The target was a DUF3617 domain-containing protein.

Target sequence: LASCGEAVAPAPRGAVAKEASNLLLDAKGIPQFRPGLWELVRTDSSGDGGPERERQCLGEEANAELTKLLTATGTPACTVSRARRAGGIYVTSDCLQAGVRMKTSLDLTGSETAYRMKLSMEVVSPDGARDGGVVMADARWVGACPAGLAPGDSMAVD

Starting minibinder sequence: KKKYKYSFVEVVFMFQLLIQEIFKKSDEGSPEELLEQIKQAFKFFGGFEKDGDDEFYKFFKKFKQ

The predicted pose of the binder on its target:
Amino acid sequence: LASCGEAVAPAPRGAVAKEASNLLLDAKGIPQFRPGLWELVRTDSSGDGGPERERQCLGEEANAELTKLLTATGTPACTVSRARRAGGIYVTSDCLQAGVRMKTSLDLTGSETAYRMKLSMEVVSPDGARDGGVVMADARWVGACPAGLAPGDSMAVD
Amino acid sequence: KKKYKYSFVEVVFMFQLLIQEIFKKSDEGSPEELLEQIKQAFKFFGGFEKDGDDEFYKFFKKFKQ
């Protein structure tokens, strides 16, 4: 504890908040990410073959595609909300039909050059049975896309 | 070599839209049919995305257009 890091290392507000609160948002509240080479580490809660690592080349058109996806409206069976929160945005979907309920929540934090994403998912059957999971990803911009890796391409990294 | 046409964050939002479309189209379906479609969407997103980039994007192209 005195390694004093404990009160400080959990960083109740400081450096983490600065990085987490700096998503670059356009006027519609849509995150913008720097084009180029990104390195991503992805995990899920269900069964872990270990973190999956990959590199992905993000093209200049990616932000426009993201805008299209995030401004698509839902259907009557689903209630969708998007809100700003400390460190980023929070998107929920709550769907109900025929006694089946599906809820998702997405926490996206970071900056133009780094993000953390947590997607939680739950399905409830009419008899009350539940299923679901959590997917997490950390991504960061690491440079220009190398020759041979075109926008949209990705590859696994050992 | 696996390739995605979209960034992972876009894939996550495409998944959310897929779920909405499944619920929209299930208006006359049974709960069992709806649950099966949801399970298929989970499999495409969570279990197959690294090996199923063609299958994943083919599935989404059907719903996106």
């Amino acid at each position: 504890l005195a390694s004093c890091g404990e009160a400080v290392a959990p960083a109740p507000r400081g450096a983490v908040a600065k990085e987490a609160s700096n998503l670059l948002l356009d006027a519609k509240g849509i995150p913008q990410f720097r084009p180029g080479l990104w390195e991503l580490v992805r995990t899920d809660s269900s069964g872990d073959g270990g973190p999956e690592r990959e590199r992905q080349c993000l093209g200049e058109e990616a932000n426009a595609e993201l805008t299209k996806l995030l401004t698509a409206t839902g259907t009557p069976a689903c209630t969708v909300s998007r809100a700003r929160r400390a460190g980023g945005i929070y998107v929920t979907s709550d769907c109900l039909q025929a006694g089946v309920r599906m809820k998702t929540s997405l926490d996206l934090t970071g900056s133009e050059t780094a993000y953390r994403m947590k997607l939680s998912m739950e399905v409830v059957s009419p008899d009350g049975a539940r299923d679901g999971g959590v997917v997490m990803a950390d991504a960061r911009w690491v440079g220009a896309c190398p020759a041979g890796l075109a926008p949209g391409d990705s590859m696994a990294v050992d | 070599k696996k390739k995605y046409k979209y960034s992972f964050v876009e894939v996550v939002f495409m998944f959310q839209l897929l779920i909405q479309e499944i619920f929209k189209k299930s208006d006359e379906g049974s709960p069992e049919e709806l649950l099966e479609q949801i399970k298929q969407a989970f499999k495409f997103f969570g279990g197959f995305e690294k090996d199923g980039d063609d299958e994943f994007y083919k599935f989404f192209k059907k719903f996106k257009q």

Nothing here was measured; every structure and every effect on binding is a model's prediction.

The first design changed the binder's V to L at position 12, I to T at 19, P to D at 31 and L to I at 35. In the first helix, V12 had touched target L106, M117 and L119, and I19 target M102; in the second, P31 had met target A98 and P126, and L35 target V100. The predicted interface was far worse than that of the parent, the best design so far, which was kept. The binder could not be placed reliably, so no contacts explained the loss.

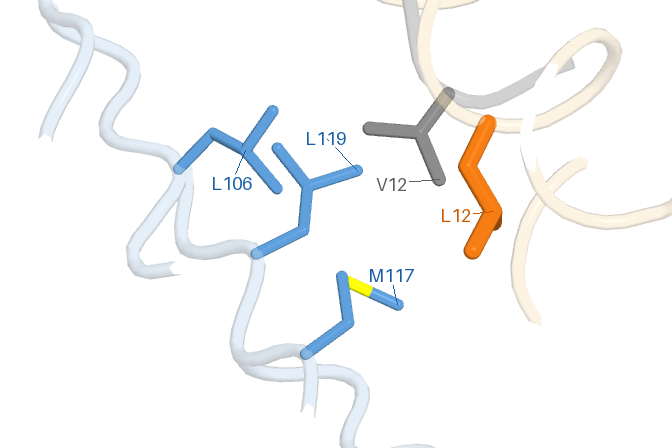
V to L at position 12 near target L106, M117 and L119, with the old side chain gray, the new one orange and target residues blue. Dashes in these pictures mark polar contacts in a single prediction; only those that persist from model to model count as bonds in the text.

Next came Y to I at position 4, E to I at 10, Q to L at 16 and Q to F at 20. The originals had met target S154, L66, T104 and C78 respectively, Q16 through a hydrogen bond. We'd expect binding on par with the parent's, and the parent stayed. F20 reached further, onto target V80, S93 and C95, while L16 traded its hydrogen bond for packing, without net benefit.

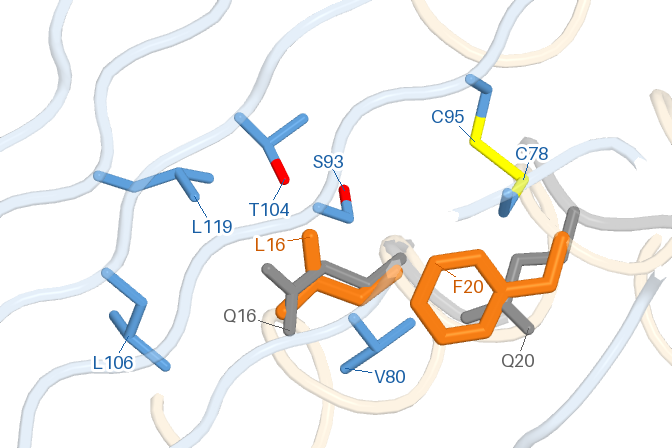
Q to F at position 20 and Q to L at 16, near target C78, V80 and T104.

The third design changed F to Y at position 23 and L to F at 35. F23 had lain against target C78, C95 to Q97, V100 and M102, and L35 against target V100. The pair seemed to help predicted binding and was carried forward. Y23 kept most of the ring's packing and hydrogen-bonded to the backbone of target V100, while F35 spread onto target V123 to S125, A129 and R130. Either could have contributed.

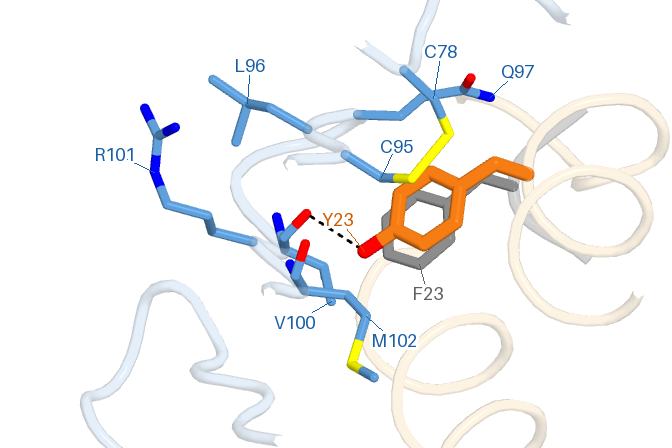
F to Y at position 23 among target C78, C95, V100 and M102.

Changing F to L at position 35 removed that second ring, while E to D at 49 shortened a side chain salt-bridged to target R42. The modelled interface was likely equal to the parent's, and neither change was kept. D49 preserved the bridge, and L35 touched only target V100 and S125, hinting that Y23 mattered more to the earlier gain.

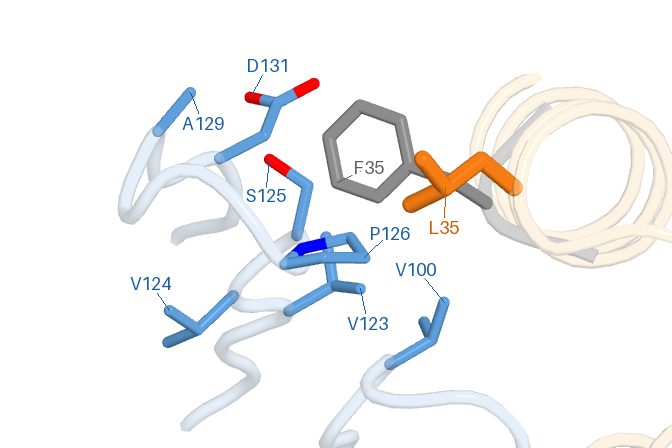
F to L at position 35 near target V100, V123 and S125.

The fifth design changed E to A at position 10, which had touched target A62 and L66, and Q to N at 20, beside target C78. Expected binding matched that of the parent, which stayed. A10 only grazed the target and N20 added target T75, suggesting that the glutamate contributed little.

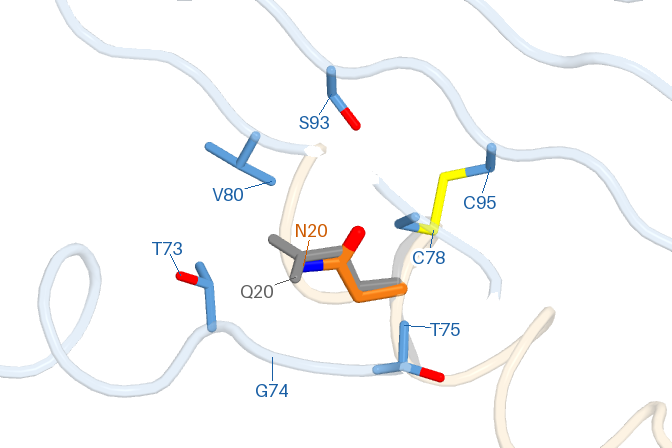
Q to N at position 20 near target T75 and C78.

F to L at position 13 was paired with F to I at 42. F13 had covered target L66, L69, L70 and L106, and F42 target M102, M121, V123, D131 and G132. The pair seemed neutral for predicted binding and was set aside. Both smaller residues kept part of their hydrophobic packing, which apparently sufficed.

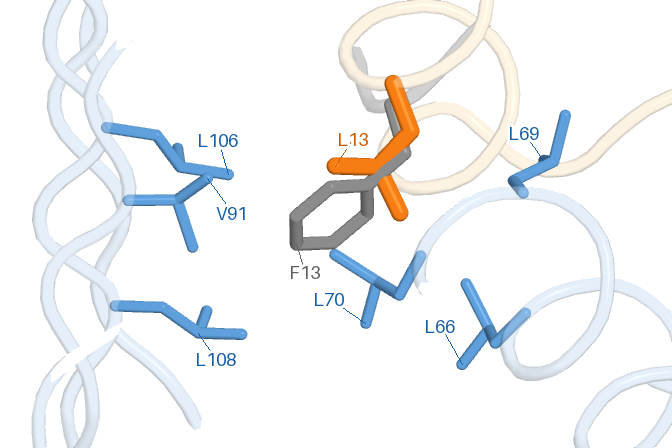
F to L at position 13 among target L66, L69, L70 and L106.

The seventh design combined Q to L at position 16, the hydrogen-bond partner of target T104, with F to I at 42, over target M102 and M121. The computed interface was likely better, and this became the parent. L16 packed against target T104, and I42 retained only target M102. Leucine may suit that largely nonpolar neighbourhood, but each change had appeared in a neutral design, so neither earned the credit alone.

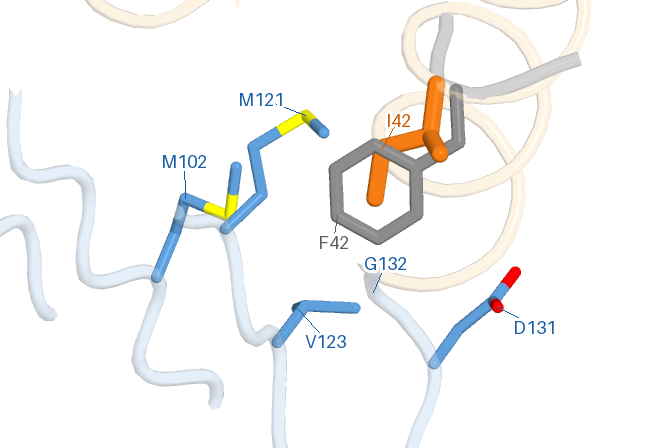
F to I at position 42 near target M102, M121 and V123.

Then came K to R at position 1, beside target M155, and V to W at 9, against target L66 and M117. We'd expect weaker binding than the parent's, and both were dropped. R1 kept its contact, while W9 added target F33, L108 and a hydrogen bond to target Y115. However, binder F8 lost its backbone hydrogen bond to target Q56, so the bulky indole may have displaced the start of the helix.

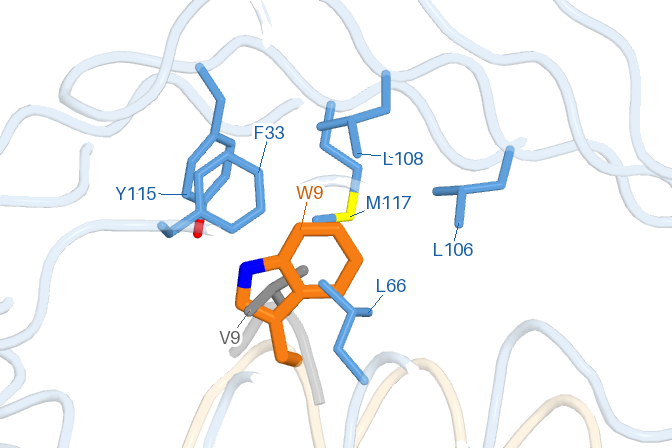
V to W at position 9 among target F33, L66, Y115 and M117.

The ninth design changed Y to L at position 4, a loop residue on target S154, and F to K at 35, on the patch around target V100 and V123. This seemed to hurt predicted binding and was discarded. L4 made a backbone hydrogen bond to target G152, but K35 kept only target V100. A charge beside those valines was plausibly the cost.

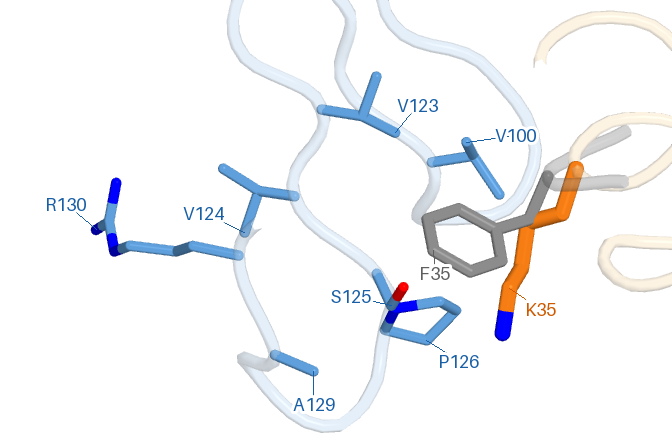
F to K at position 35 near target V100, V123 and R130.

The tenth changed F to I at position 13, L to E at 17, F to Y at 35 and E to L at 49. These had touched, respectively, the target's leucine cluster, A72, valine patch and R42. The predicted interface was likely equal to that of the parent, which remained. Y35 hydrogen-bonded to the backbone of target R130 and L49 reached target V135, while I13 left target L70 and L106 and E17 made no lasting contact. Gains and losses may have cancelled.

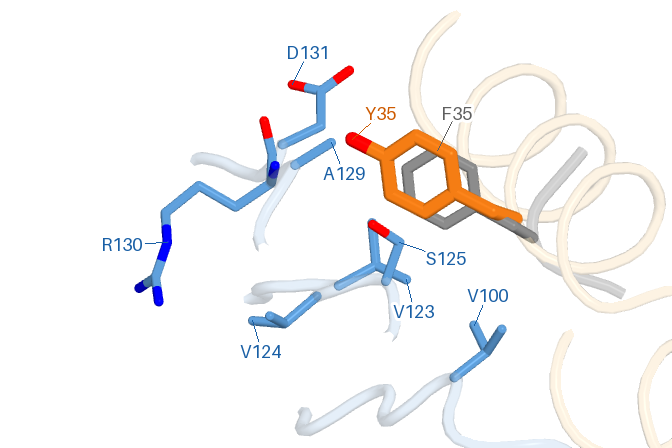
F to Y at position 35 near target V100, V123 and R130.

Next were Y to I at position 4, Y to K at 6, G to A at 29 and E to L at 49. Y4 had touched target S154, Y6's backbone had bonded to target Q56, G29 had no steady partner, and E49 had bridged to target R42 near target E52. We'd expect stronger binding, and all four entered the parent. I4 lost contact, K6 kept the backbone bond and A29 brushed target A98. L49 packed against target V135 and made a backbone hydrogen bond to target R42. Relieving repulsion from target E52 may have helped, though L49 had also appeared in a neutral design.

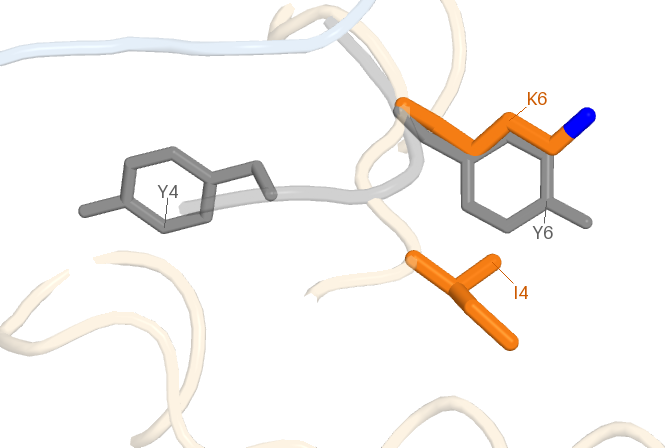
Y to I at position 4 and Y to K at 6, with the old binder laid onto the new pose and no target residue close enough to draw.

The twelfth design changed F to A at position 13, M to I at 14, Q to L at 20 and Y to A at 23. The first two had shared target L69, and the others target C78. The set seemed to hurt predicted binding and was dropped. I14 and L20 preserved their contacts, but A13 covered less and A23 kept only target C95. Losing the tyrosine's packing and hydrogen bonds probably contributed.

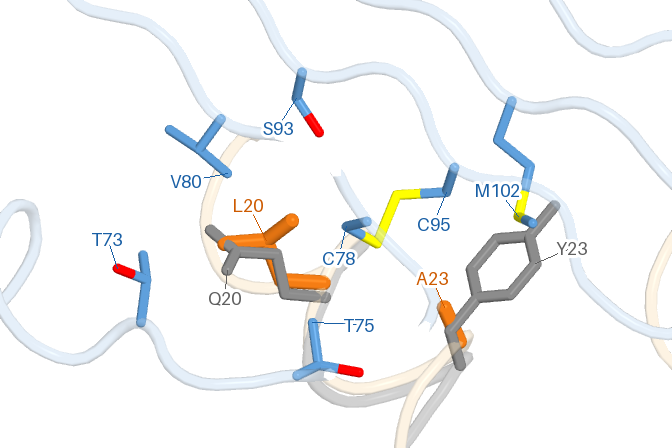
Y to A at position 23 and Q to L at 20, near target C78, V80, C95 and M102.

Q to H at position 20, against target C78 and V80, came with K to N at 61, a third-helix residue outside the interface. The modelled interface was likely no different, so the parent stayed. H20 hydrogen-bonded to target S93 and the backbone of target G74, perhaps merely replacing bonds to water.

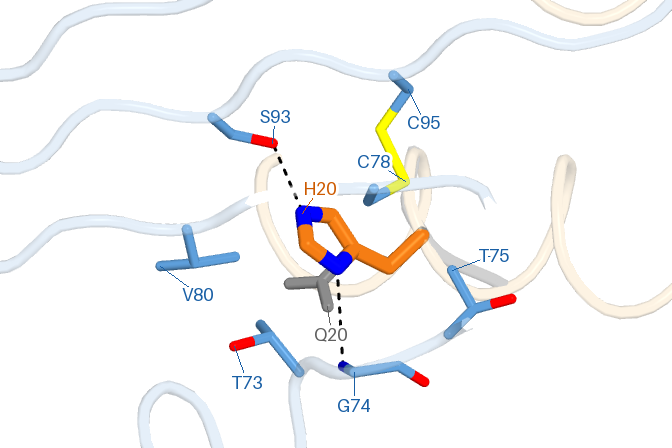
Q to H at position 20 near target G74, C78 and S93.

The fourteenth design changed S to H at position 7, which had grazed target Q56 and L58, and F to L at 8, which had covered target L40, R42, M117, V135 and A137. Expected binding was on par with the parent's, and neither was kept. H7 gained target W38, L40 and Y115, possibly offsetting L8's loss of target V135 and A137.

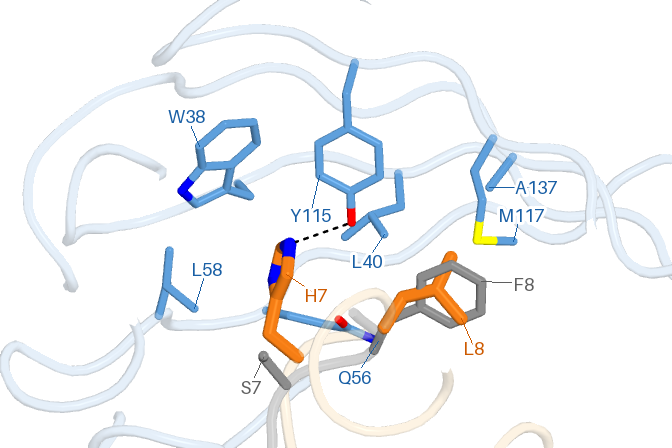
F to L at position 8 and S to H at 7, near target W38, L40, Y115 and M117.

Then came F to L at position 13, Y to Q at 23, K to F at 24 and P to I at 31. The originals had met the target's leucine cluster, pocket around C95, T75 and A98 respectively. Together they seemed to hurt predicted binding badly and were discarded. Q23 still bonded to the backbone of target V100 but packed only against target C95, while the other three kept most contacts. The hydrogen bond apparently could not substitute for the ring.

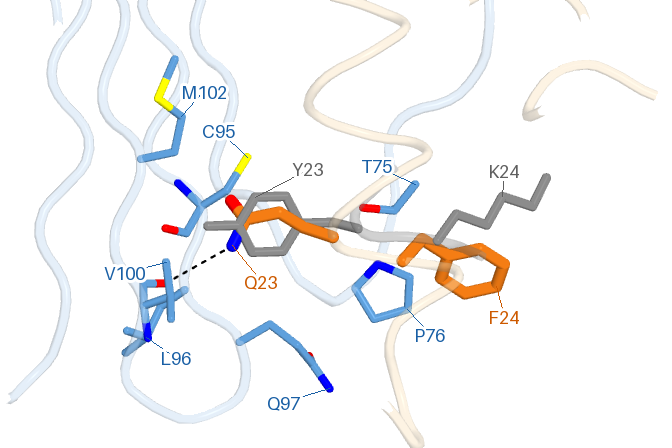
Y to Q at position 23 and K to F at 24, near target T75, C95 and V100.

The sixteenth design changed F to Q at position 13, on the target's leucines, and A to V at 29, just within reach of target A98. The predicted interface was likely equal to that of the parent, which stood. Q13 shifted to target K68 and L69, and V29 made no steady contact. Despite its extensive packing, F13 appeared dispensable.

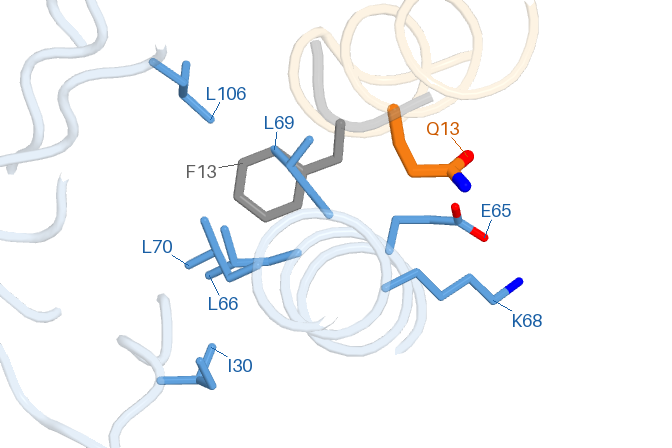
F to Q at position 13 near target L66, K68 and L69.

Next came E to V at position 10, L to I at 17, Q to T at 20 and L to Q at 49, whose partners had included target L66, A72, V80 and V135 respectively. We'd expect weaker binding, and the parent stayed. V10 added target E65, I17 moved to target L69, and T20 and Q49 lost target V80 and V135. Small packing losses may have accumulated.

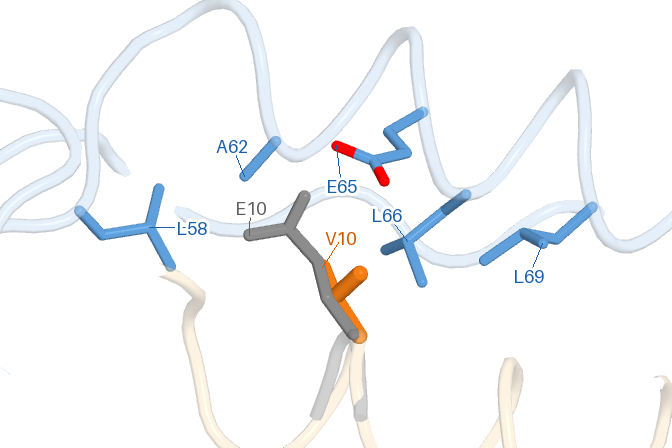
E to V at position 10 near target A62, E65 and L66.

The eighteenth design changed E to I at position 10, on target A62 and L66, and Y to L at 23, in the pocket around target C95. This seemed to hurt predicted binding and was not kept. I10 added target E65, while L23 retained only target C95 and Q97 and lost the tyrosine's hydrogen bonds. Since I10 had been tolerated earlier, L23 was the likelier cause.

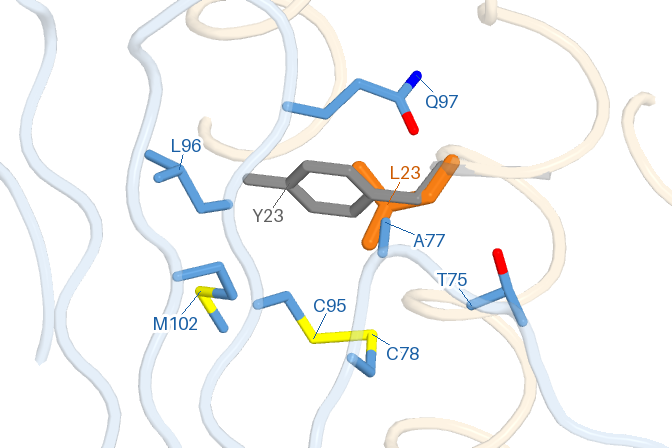
Y to L at position 23 among target C78, C95, Q97 and M102.

The best design overall was the eleventh, predicted to bind far better than the start. It carried I4, K6, L16, Y23, A29, F35, I42 and L49.

Final sequence: KKKIKKSFVEVVFMFLLLIQEIYKKSDEASPEELFEQIKQAIKFFGGFLKDGDDEFYKFFKKFKQ

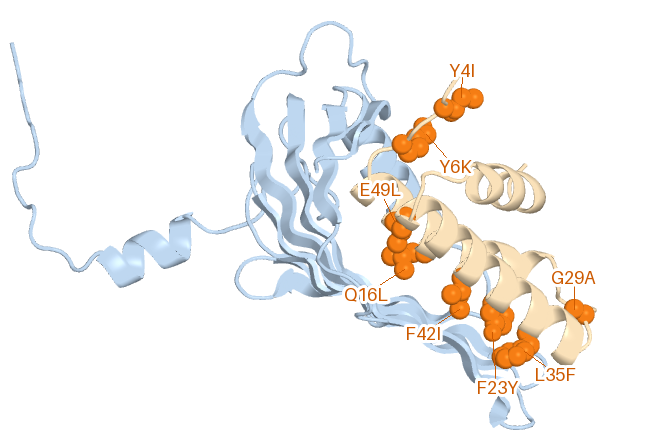
The final complex, with the target pale blue, the binder pale orange and the side chains that differ from the start as orange spheres.

The predictions favored a largely hydrophobic face across two binder helices. Their clearest preference was tyrosine at position 23, with its ring against target C78, C95 and M102 and hydrogen bonds to the target's backbone. Binder position 35 suited F, Y or L over the target's valines. Aliphatic residues at binder positions 16, 42 and 49 accompanied gains, though only in combination, and binder K6 and F8 held target Q56 through backbone hydrogen bonds. Binder positions 10, 13 and 20 accepted varied side chains, and extra contacts there brought no evident benefit. The predictions argued against removing the ring at 23 and, more tentatively, against lysine at 35 or tryptophan in place of the small valine at 9.